# Side chains at the interface of a minibinder and a plant lectin domain

A tryptophan on one of the target's strands marks this site, amid other hydrophobic side chains and near a strand edge open to backbone pairing. The target is the bulb-type lectin domain of the Arabidopsis thaliana G-type lectin S-receptor-like serine/threonine-protein kinase At5g24080. All structures and binding outcomes here are computed, and none comes from an experiment.

Target sequence: IGLGSKLKASEPNRAWVSANGTFAIGFTRFKPTDRFLLSIWFAQLPGDPTIVWSPNRNSPVTKEAVLELEATGNLVLSDQNTVVWTSNTSNHGVESAVMSESGNFLLLGTEVTAGPTIWQ

Starting 87-residue binder: MSYELMEYLVNILKKKPVDEKAKEELRKLSTEDLRELLVELIARADPNPENEKKGVYALGPGGKGNKFSYYEAEAIKFIIEIIRARQ

The two are predicted to dock like this:
């Protein structure tokens, strides 16, 4: 997942999925509302998502929301030009991201590509 | 499920292979209890000092990221299979 990559709450079927499909990151509907949570969930289960993490449980977003890995390496959740949450990783050397098989979404810099830790 | 059963299951599933006795206990749980167990296994994963390495920033449950044991990964796979079979 490279800099400039985006996910949109209007396209909830699009998600970033771990290598073996165990986990996904994307938008899940906050039932019974028309709002969404940015979430990590178990992607191999039937029915409603089994969510393991969301940064915006107290601030559900509209279908207009966007998650972007910005060119600065900051991961930003925004809703109609309002920033809802960030990873706070601007200018920390982040160049890519991966949804890991361990249930974490990893933001990665250049030195990680030389080491074994990219699997986390 | 009870807090005590949850603590017991999380502890054994992190430390040893899922033997037939543990499998039988897992099959007795409701699907909702199994989903709750999956969430707790991830939330209680051991802190991973590898996430403090230069150039890694982990997002998700457990704060600093998860370091699965081999046993924990097998347990999660088995629990997923139970839930999928009940569909």

The binder meets the target with helix 3, helix 4, and strand 1 with its flanking loops. Each step is compared with the working design, meaning the best so far. Target residues are labelled as such, and all others are the binder's.

## Strand 1 and the C-terminal end

Step 1. With Y57I, the binder is expected to bind about as tightly. On strand 1, tyrosine lies against target T89, H92 and V94, whereas isoleucine meets target T89, L107, V112 and W119. Both pair with the backbone of target L107, which may matter more than the side chain. The starting sequence remains the working design.

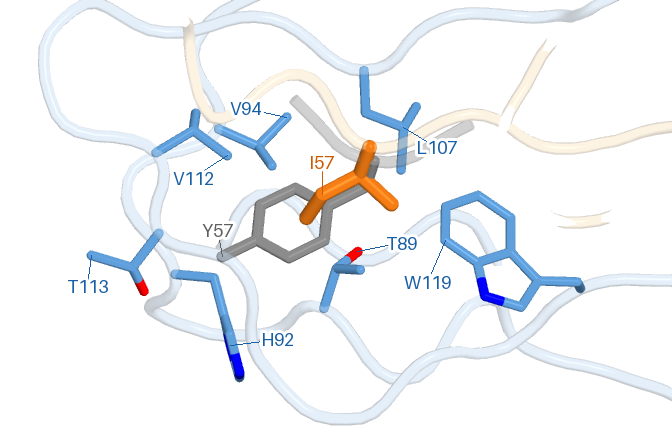
Y57I near target T89, H92, V94, L107 and V112, with the old side chain gray, the new one orange and target residues blue. The close-ups each come from a single predicted structure, whose polar contacts are dashed; only those that persist from model to model count as bonds in the text.

Step 2. With I76F, predicted affinity decreases. The helix 4 isoleucine only grazes target F42, while phenylalanine reaches target I118 and W119, as do F68 and K77 respectively. These added contacts do not explain the decline, and I76 stays.

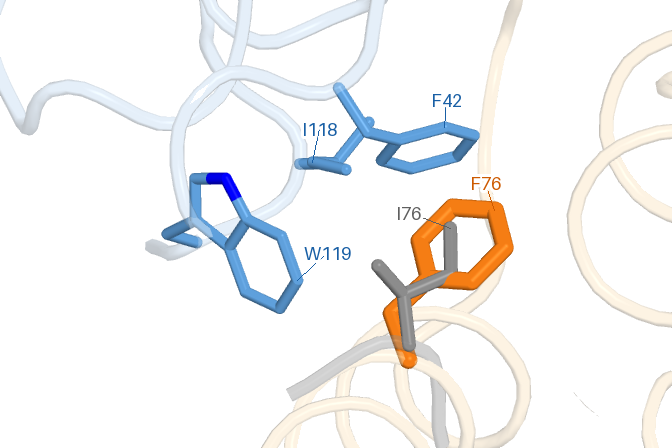
I76F with target F42, I118 and W119.

Step 3. The Q87V variant is predicted to perform on par with the working design. Either terminal residue rests against target P46, suggesting that this contact needs no amide. The substitution is not kept.

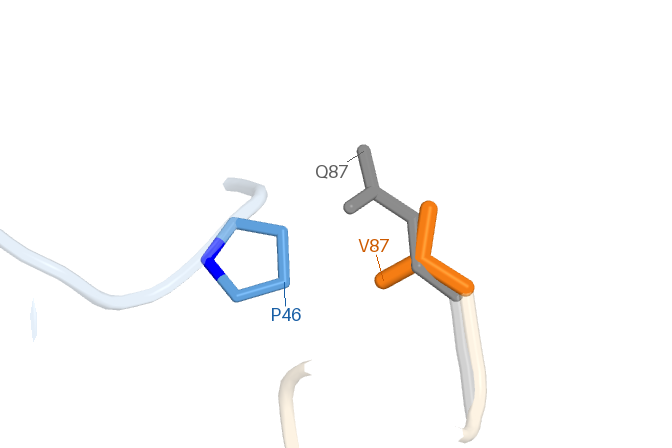
Q87V beside target P46.

Step 4. The binder bearing G55Y+Y57N performs like the working design in the prediction. Y55 trades glycine's backbone hydrogen bond with target G109 for contact with target L106 and L108, and K54 takes over the bond. N57 gives up the tyrosine's contacts but keeps the pairing with target L107 and hydrogen-bonds to target T117. Gains and losses may cancel, and neither substitution is retained.

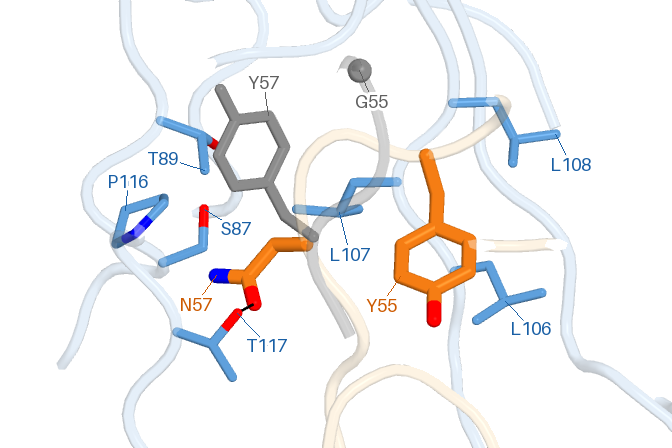
G55Y+Y57N with target T89, L106, L107, L108 and T117.

## Helix 3 and the hydrophobic patches

Step 5. After V39K+L59Q+N66Q, the modelled binder holds on far more loosely. L59 sits among target W53, W85, S87, F105 and L107. Glutamine loses that packing, its backbone pairs with target L107 instead of target F105, and the binder shifts position. Q66 loses the backbone hydrogen bond to target N104, while K39 leans on target T50, which valine only brushes.

A polar amide at 59 probably suits the aromatic cluster poorly, though the three substitutions cannot be separated. All are dropped.

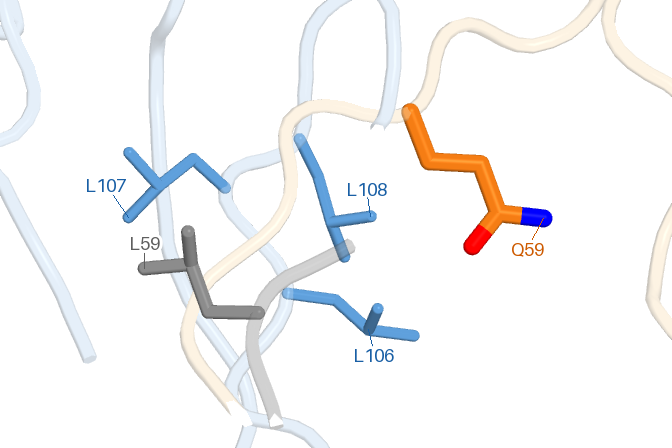
L59Q with target L106, L107 and L108, the old binder overlaid on the new pose.

Step 6. For I42V, the direction of predicted binding is upward. This helix 3 position touches target F23, F42 and V52 before and after, and R35 gains contact with target T50. Valine keeps the branched hydrophobic shape with one carbon fewer, so it may let the helix seat more comfortably. I42V enters the working design.

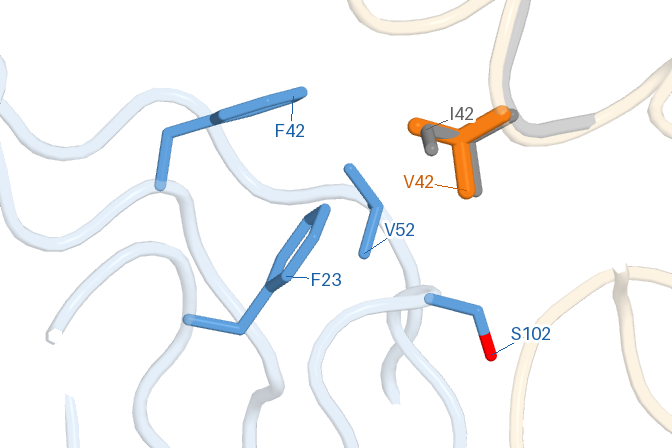
I42V with target F23, F42, V52 and S102.

Step 7. With R35Y+L38W+K54S, the binder is expected to bind far less tightly. Beforehand, R35 hydrogen-bonds to target T50 and the backbone of target P46, L38 lies against target F42, and K54 has no consistent partner. The variant cannot be placed reliably, so its contacts are unknown. Two bulky rings may disrupt the helix 3 face, but that is an inference. The set is discarded.

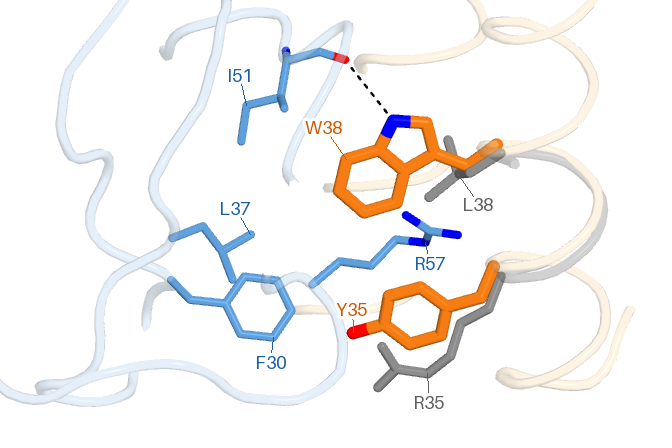
R35Y+L38W with target F30, L37, I51 and R57, the old binder overlaid on the new pose.

## The loops around strand 1 and the start of helix 4

Step 8. With N51E+F68L, predicted affinity stays put. E51 makes fuller contact with target L106 than asparagine does. L68 still touches target S102 but loses the ring's contact with target F23, and nearby loop residues 49, 50 and 53 meet target W119. A ring at 68 seems dispensable here. Neither substitution is kept.

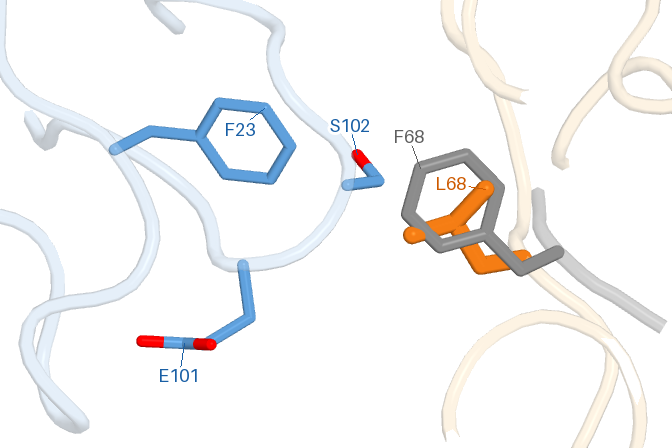
F68L with target F23, E101 and S102.

Step 9. The Y70P variant is computed to be on par with the working design. Neither residue makes a lasting contact with the target. Proline often breaks helices, but may be tolerated this near the start of helix 4. Y70 stays.

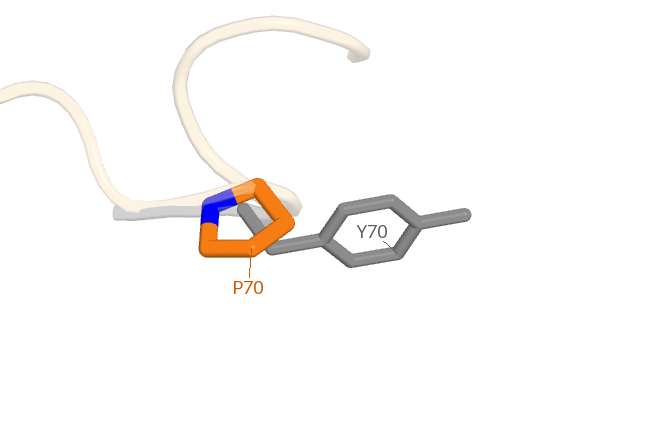
Y70P, with no target residue near enough to draw.

Step 10. The binder bearing N51Y+K54L+N66S is predicted to perform like the working design. Y51 lies against target L106 and P116, where asparagine only skims the former, and L54, much like lysine, hardly engages. S66 preserves the hydrogen bonds from its backbone to target S102 and N104, which may explain why a shorter side chain is tolerated. The working design is unchanged.

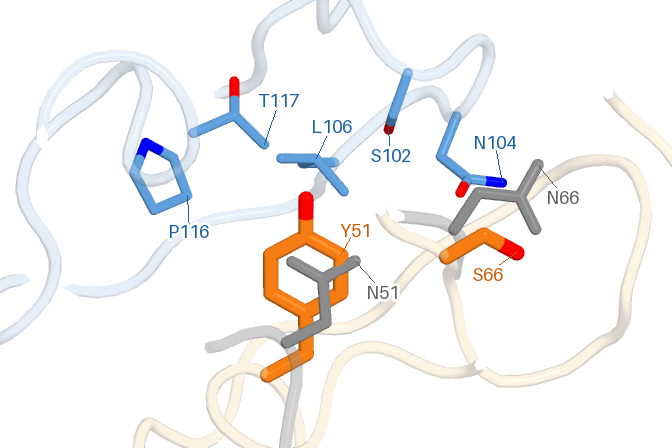
N51Y+N66S with target S102, N104, L106 and P116.

Step 11. After K54L+G60S+R84Q, the modelled binder holds on more loosely. L54 now reaches target V112 and P116, and Q84 keeps arginine's hydrogen bond to the backbone of target Q44. S60 hydrogen-bonds to target N104, which glycine only brushes, but L59 loses its own backbone bond to that residue and its contact with target S87. A side chain at 60 may disturb the neighboring strand, although no variant isolates it. None of these is carried forward.

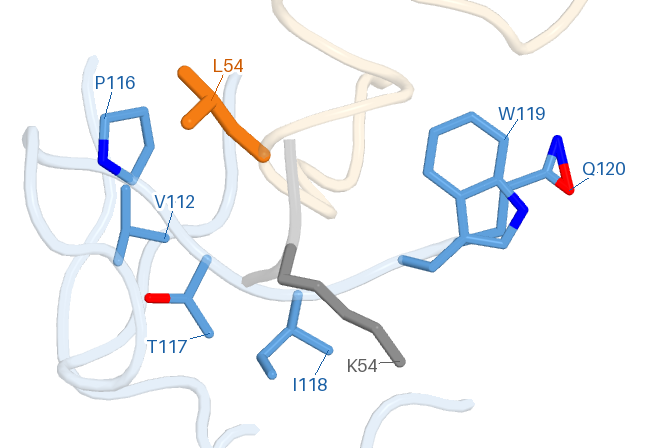
K54L with target V112, P116, T117 and W119.

## The faces of helices 3 and 4

Step 12. For A73R+I80M, predicted binding moves upward. On helix 4, M80 touches target F42 and L45 just as isoleucine does, and its flexible, unbranched chain may fit them better. R73 comes to the fringe of target E101 and S102, where alanine has no regular contact. Charge attraction is possible, but no salt bridge appears. The credit cannot be divided, and both join the working design.

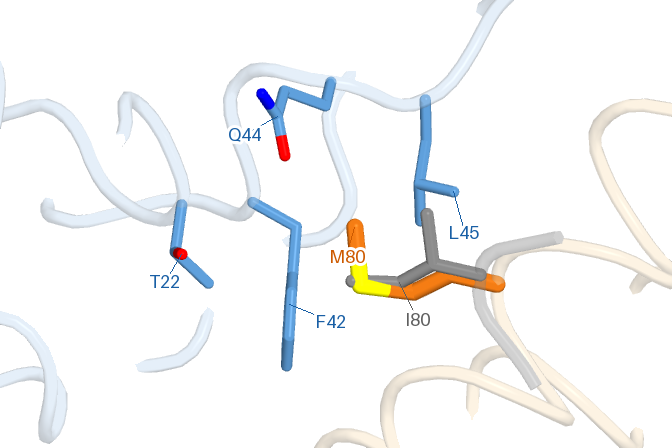
I80M with target T22, F42, Q44 and L45.

Step 13. With R35Y alone, the binder is expected to bind far less tightly. Arginine here hydrogen-bonds to target T50 and the backbones of target P46 and D48. Tyrosine rests against target L45 and T50 but keeps only the bond to target P46, and I76 loses contact with target F42.

Individual R35 bonds come and go in other steps without penalty. What probably matters is a flexible, charged group able to reach several acceptors, which a phenol cannot imitate. R35 stays.

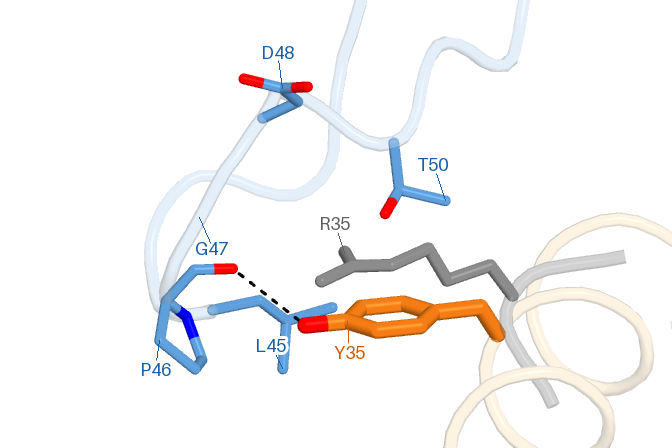
R35Y with target L45, P46, D48 and T50.

## Strand 1 and the rim near target S102

Step 14. With Y57I+L59V+F68L, predicted affinity increases slightly. I57 exchanges target H92 and V94 for target V112. V59 gives up target S87 and N104 but retains target W53, W85, F105 and L107, and both strand residues keep their backbone pairing. L68 maintains contact with target F23 and S102, adding a backbone hydrogen bond to the latter.

Isoleucine and valine favor strand conformations, which may help. Y57I and F68L appear in earlier neutral variants, but on different backgrounds, so the gain cannot be assigned to L59V. All three are kept.

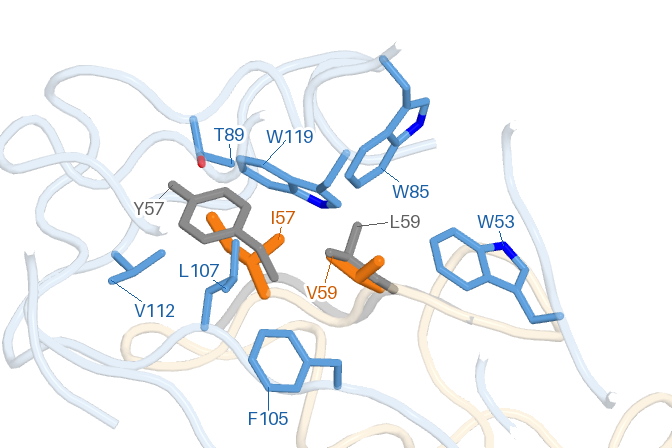
Y57I+L59V with target W53, W85, T89, F105, L107 and V112.

Step 15. The R73Q variant is predicted to perform on par with the working design. Arginine only skims target E101, and glutamine has no stable partner. This suggests that the charge adds little, and points indirectly to I80M in step 12. R73 remains.

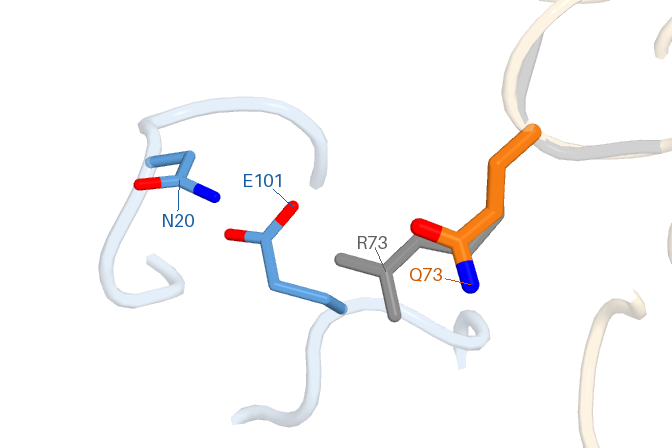
R73Q with target N20 and E101.

## The whole interface

The best design overall comes from step 14 and carries I42V+Y57I+L59V+F68L+A73R+I80M. It is predicted to bind far better than the start, and its interface is modelled with confidence.

Final sequence: MSYELMEYLVNILKKKPVDEKAKEELRKLSTEDLRELLVELVARADPNPENEKKGVIAVGPGGKGNKLSYYEREAIKFIMEIIRARQ

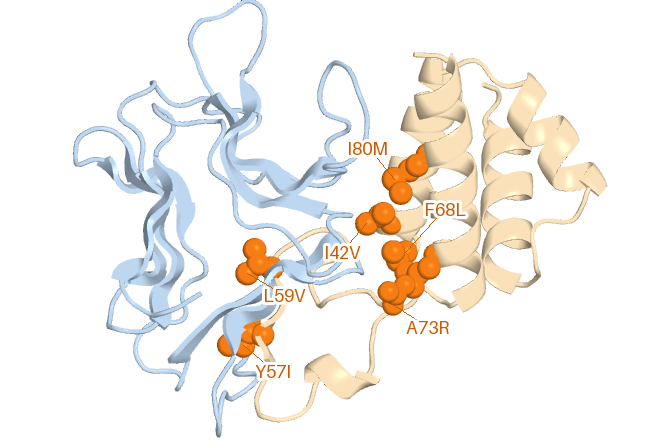
The final complex, with the target pale blue, the binder pale orange and side chains that differ from the start as orange spheres.

On helix 3, the predictions favor arginine at 35, hydrogen-bonding to the loop around target P46 and T50. They also favor modest aliphatic side chains around target F42: leucine at 38, valine over isoleucine at 42, and, from helix 4, isoleucine at 76 and probably methionine at 80.

Along strand 1, they favor backbone pairing of 57 and 59 with target L107 and F105. Position 57 accepts varied side chains, while the better variants have valine or leucine at 59, facing target W53 and W85. Positions 51, 70, 73 and 87 tolerate the replacements tried.

The predictions argue most directly against tyrosine at 35 and phenylalanine at 76. Glutamine at 59, tryptophan at 38 and serine at 60 also look worth avoiding, though each is seen only alongside other substitutions.